# Reading an antibody interface on a PadR family regulator

An arginine on a helix, close to an aspartate and a phenylalanine, marked this site on the PadR family transcriptional regulator from Thermosulfidibacter takaii. Every structure and binding outcome here was computed, not measured.

Target: MYSKRIYIKDRKMSGILNQSYLMTLWILGQLLERPLHGYEILQKVRREPMWANLNPGGLYRILRDMERKGLVISQWSLGGGPPKRVYMVTDFGGRWFVQQRDVLKEHIQFLNGLLKSMEGGE

Starting antibody Fv: VH: QVQLQQSGAEVKKPGESLKISCKGSGYDFEDYEIGWVRQMPGKGLEWMGIILPSRDITRYSPSFQGQVTISADKSISTAYMQWSSLKASDTAMYYCARLPRIKLKPSPDDSDDSTAIWGQGTMVTVSS VL: DIQMTQSPSTLSASVGDRVTITCRASQSILNLLAWYQQKPGKAPKLLIYQASRLASGVPSRFSGSESGTEFTLTISSLQPDDFATYYCQQYYSDSFTFGQGTKLEIK

Binder residues carry H: or L: for the heavy or light chain, numbered sequentially along each. Target residues have no prefix. That arginine, R95, initially formed salt bridges with H:E33 and L:D94. Each mutant was compared with the parent sequence, meaning the best design so far.

## Mutant 1

The swaps were D to F at H:31, P to R at H:100 and D to T at L:94. Predicted binding was much weaker. H:D31 had rested against I73, L:D94 had paired with R95, and H:P100 had lacked a steady contact. The mutant could not be placed reliably on the target, leaving the cause unclear.

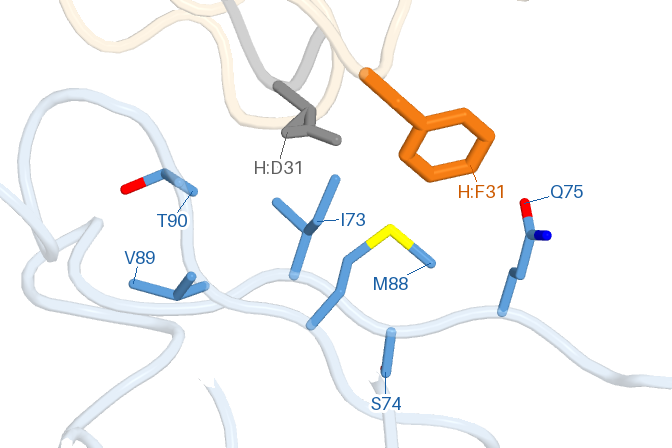
D to F at H:31 near I73 and M88, with the old side chain gray, the new one orange and target residues blue. Here and below, any dashes link polar atoms that lie close in one sampled model; the text goes by what most predictions agree on, which may be fewer bonds.

## Mutant 2

With D to I at H:31, D to S at H:56 and D to N at L:94, the antibody was predicted to bind more tightly. H:I31 kept the I73 contact and the backbone hydrogen bond to D91, and a hydrocarbon plausibly suited I73 better than a carboxylate. Position H:56 still had no steady partner, while L:N94 gave up the salt bridge and only grazed R95 and Q99. No swap could be credited individually, and all three entered the parent sequence.

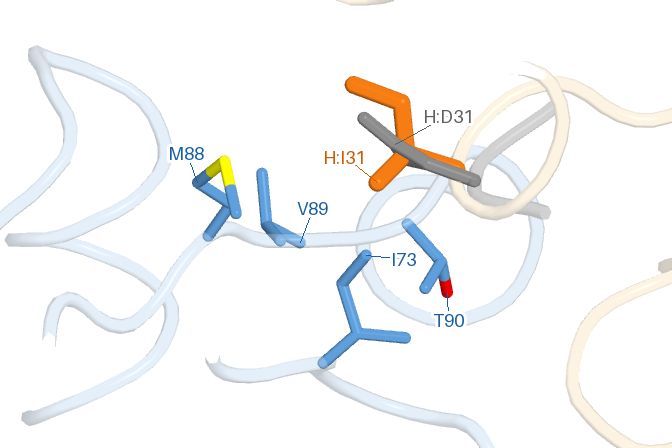
D to I at H:31 beside I73 and M88.

## Mutant 3

This mutant combined I to V at H:31, Y to L at L:92 and F to Y at L:96. It was predicted to bind more weakly. The shorter H:V31 touched M88 instead of I73, and L:L92 held Q99 but lost V98. L:Y96 added a hydrogen bond to R95, which perhaps could not offset the altered packing.

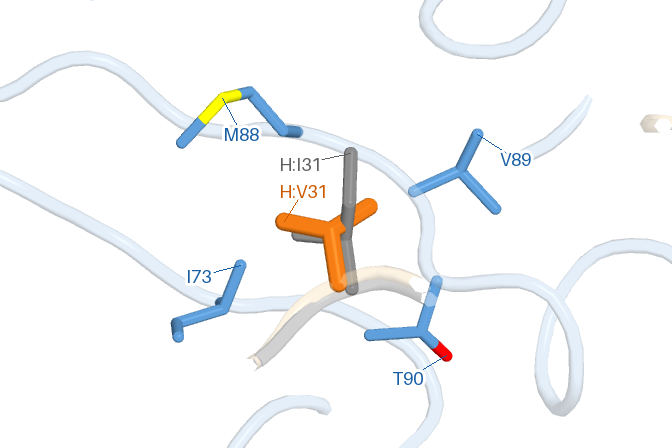
I to V at H:31 near I73 and M88.

## Mutant 4

I to T at H:31, L to R at H:52 and I to G at H:102 gave much weaker predicted binding. H:I31 had packed against I73, H:L52 against G70, T90 and F92, and H:I102 against G94, R95 and V98. No dependable pose emerged, possibly because so much hydrophobic surface was removed at once.

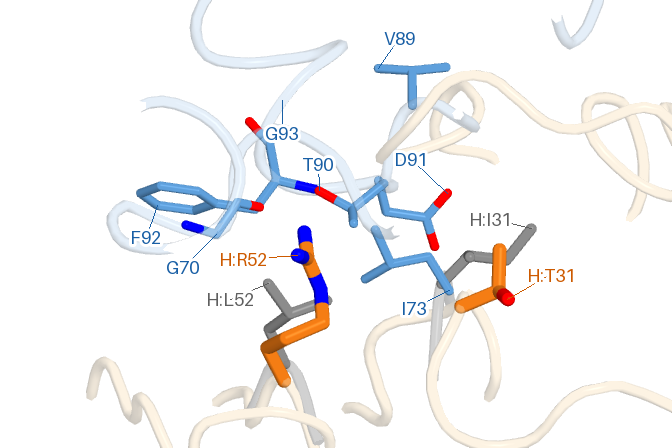
L to R at H:52 and I to T at H:31, overlaid on the earlier pose near G70, I73 and F92.

## Mutant 5

Next came I to D at H:31, S to D at H:56 and N to T at L:94. The mutant was predicted to bind far more weakly. H:D31 touched I73 and M88 but lost its backbone bond to D91, H:D56 skimmed Y2, and L:T94 had no steady contact. Elsewhere, H:L52 lost F92 and H:I102 lost V98, suggesting a broadly loosened interface.

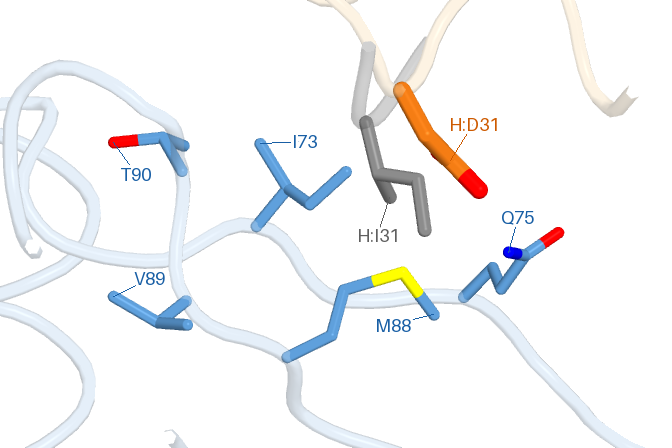
I to D at H:31 near I73, Q75 and M88.

## Mutant 6

After R to L at H:55 and L to P at H:104, the model predicted weaker binding. H:R55 had donated a hydrogen bond to the E67 backbone, which a leucine side chain cannot do. H:P104 kept L32 but no longer reached F97, and H:L52 slipped off F92. Either swap could have been responsible.

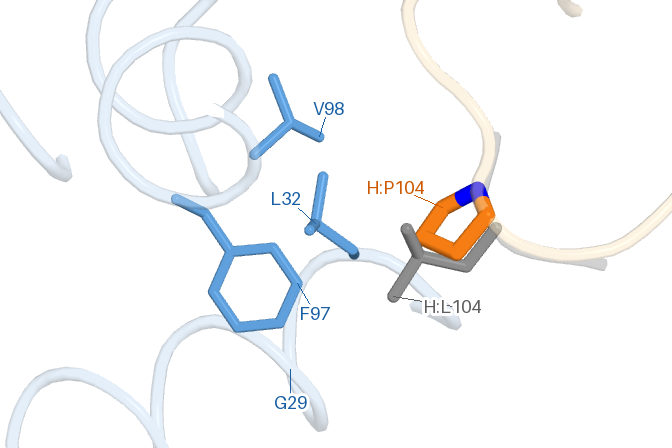
L to P at H:104 beside L32 and F97.

## Mutant 7

The swaps were D to E at H:28, I to W at H:102 and Y to Q at L:91. This version was expected to bind more weakly. H:E28 preserved a hydrogen bond to Q75, and L:91 still just brushed R95. H:W102 kept V98 but traded G94 and R95 for L32 and F97, so its ring may have been too bulky for the old spot. The salt bridge from H:K105 to the target's E33 also disappeared.

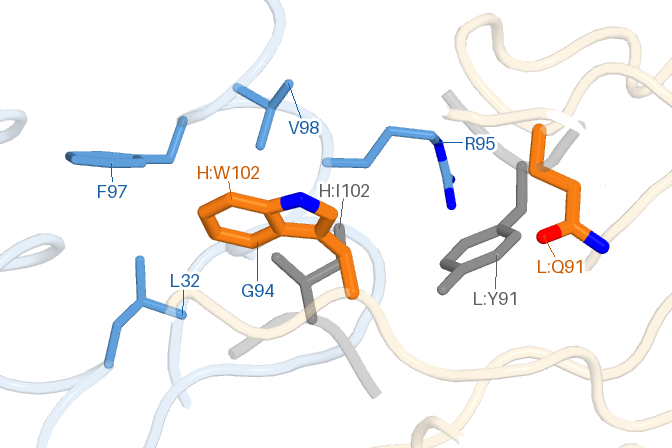
I to W at H:102 and Y to Q at L:91, with L32, R95, F97 and V98.

## Mutant 8

Pairing I to R at H:31 with E to Q at H:33 left predicted binding about the same. H:R31 kept I73 and added M88 and a hydrogen bond to the V89 backbone. H:Q33 replaced the R95 salt bridge with a hydrogen bond and removed a like charge beside D91. However, H:R101 lost its bonds to V89 and D91, so gains and losses may have cancelled. The parent sequence stayed.

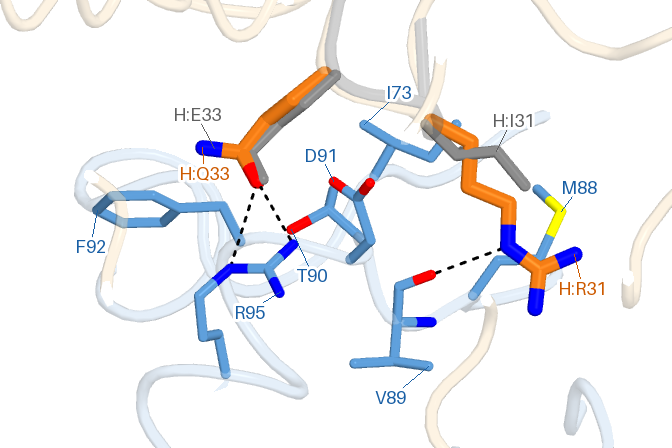
I to R at H:31 and E to Q at H:33, with I73, V89, D91 and R95.

## Mutant 9

E to L at H:33 and I to Y at H:102 produced a mutant predicted to bind much more weakly. H:L33 kept the backbone bond to D91 but lost F92 and could offer R95 no polar partner. H:Y102 left R95 and picked up L32, while H:L104 lost F97 and H:D28 lost Q75. Both the missing polar group and the added bulk were plausible causes.

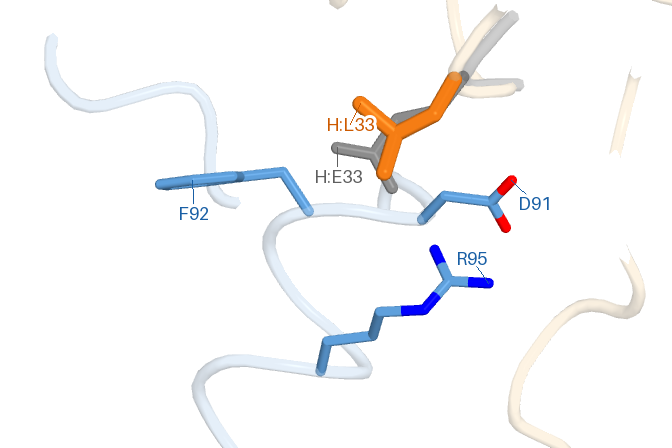
E to L at H:33 beside D91, F92 and R95.

## Mutant 10

This mutant carried D to E at H:28, L to Y at H:52 and R to L at H:55. Modelled binding was weaker. H:E28 lost the Q75 hydrogen bond. H:Y52 kept F92 and bonded to R95 but left G70 and T90, perhaps fitting less snugly than leucine. H:L55 rested on K69 and G70 without the bond to E67.

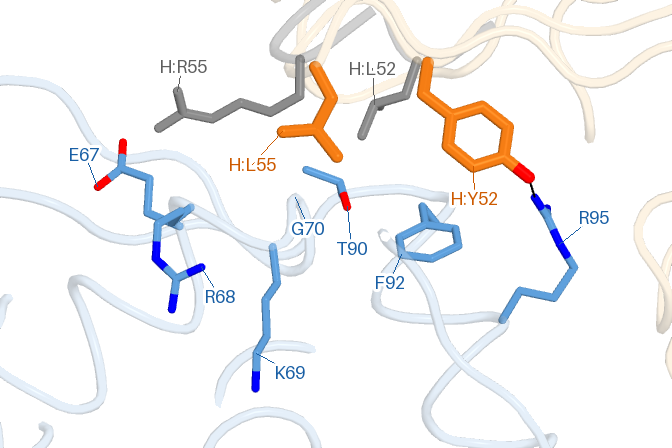
R to L at H:55 and L to Y at H:52, with E67, G70, F92 and R95.

## Mutant 11

With I to N at H:102, S to R at L:93 and N to P at L:94, predicted binding fell sharply. Both light-chain positions had lightly touched R95 and Q99, and H:I102 had packed along that helix. Lost hydrophobic packing, charge repulsion near R95 or a stiffened loop might have contributed, but no trustworthy pose was available to distinguish them.

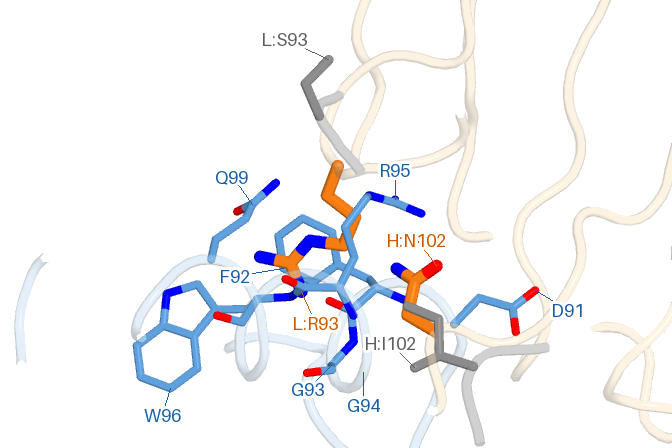
I to N at H:102 and S to R at L:93, overlaid on the earlier pose near G94, R95 and Q99.

## Mutant 12

The swaps L to G at H:52 and R to Y at H:55 were predicted to make binding far weaker. H:Y55 retained the E67 backbone bond and packed against E67 and G70. H:G52, lacking a side chain, lost G70, T90 and F92, making it the likelier cause.

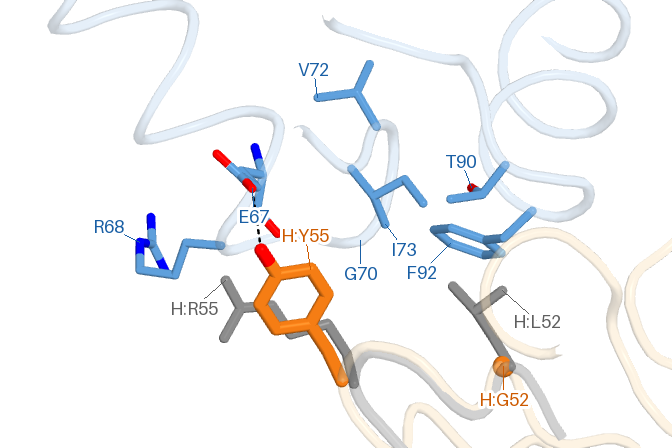
R to Y at H:55 and L to G at H:52, with E67, G70, T90 and F92.

## Mutant 13

D to N at H:28 and R to N at L:53 gave a mutant predicted to bind more tightly. H:N28 kept the Q75 hydrogen bond with a neutral amide, L:53 had no steady contact before or after, and H:I102 lost its touch on G94. These contacts did not explain the gain. Both swaps joined the parent sequence.

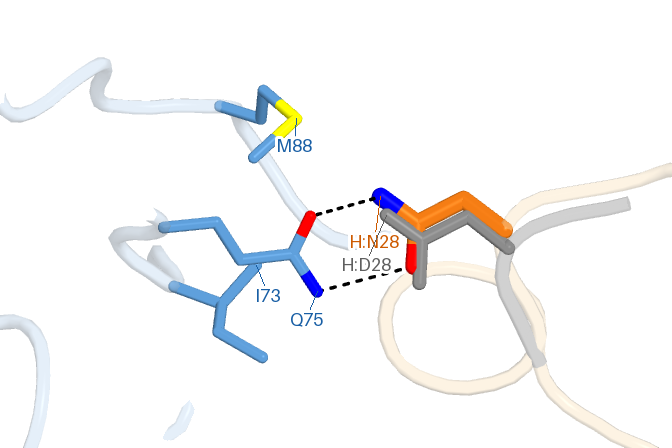
D to N at H:28 near I73, Q75 and M88.

## Mutant 14

After R to Q at H:55 and K to R at H:103, predicted binding was essentially unchanged. In the current parent sequence, H:R55 bonded to the R68 backbone, whereas H:Q55 bonded to that of E67, suggesting a neutral donor could serve. Neither residue at H:103 engaged the target steadily. The swaps were not kept.

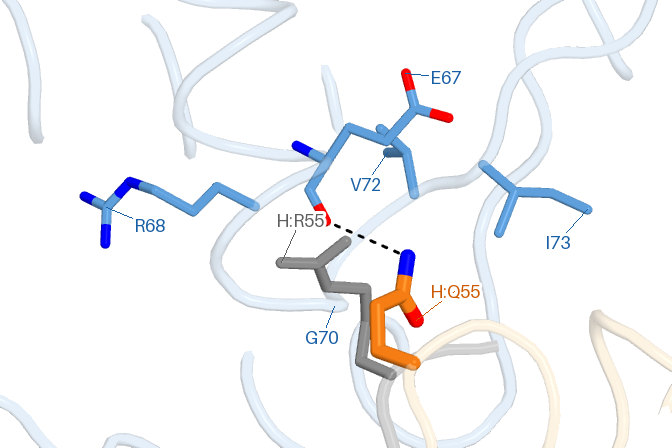
R to Q at H:55 near E67, R68 and G70.

## What this target wants

The best design was mutant 13, predicted to bind much more tightly than the starting antibody, with a confidently modelled interface.

Final Fv: VH: QVQLQQSGAEVKKPGESLKISCKGSGYNFEIYEIGWVRQMPGKGLEWMGIILPSRSITRYSPSFQGQVTISADKSISTAYMQWSSLKASDTAMYYCARLPRIKLKPSPDDSDDSTAIWGQGTMVTVSS VL: DIQMTQSPSTLSASVGDRVTITCRASQSILNLLAWYQQKPGKAPKLLIYQASNLASGVPSRFSGSESGTEFTLTISSLQPDDFATYYCQQYYSNSFTFGQGTKLEIK

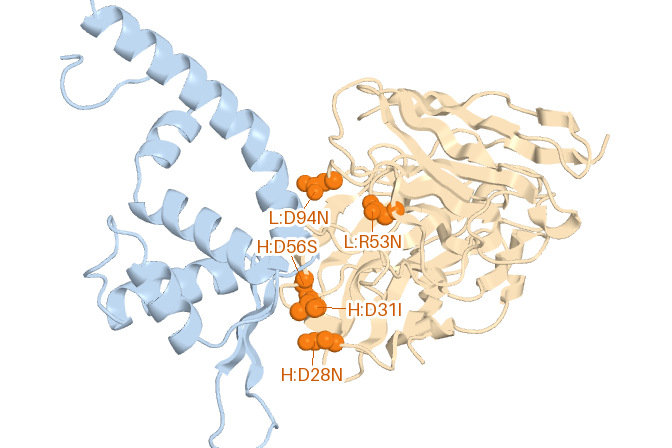
The final complex, with the target pale blue, the binder pale orange and side chains that differ from the start as orange spheres.

Because swaps always came in groups, preferences at single positions remain inferences. The predictions favored medium-sized aliphatic side chains at H:52 against G70, T90 and F92, at H:102 against R95 and V98, and at H:104 against L32 and F97. Isoleucine suited H:31 beside I73, although arginine was tolerated alongside H:Q33. Aromatics at L:92 and L:96 covered V98, Q99 and R95.

Around that packing, the predictions favored glutamate or glutamine at H:33 for R95, arginine or glutamine at H:55 for the backbone around E67 and R68, and asparagines at H:28 and L:94 for Q75 and R95. H:R101, never swapped, supplied a salt bridge to D91.

The changes to avoid, by these predictions, were glycine or large rings at H:52 and H:102, leucine at H:33 or H:55, proline at H:104 and threonine at L:94, each seen only in mutants modelled to bind more weakly.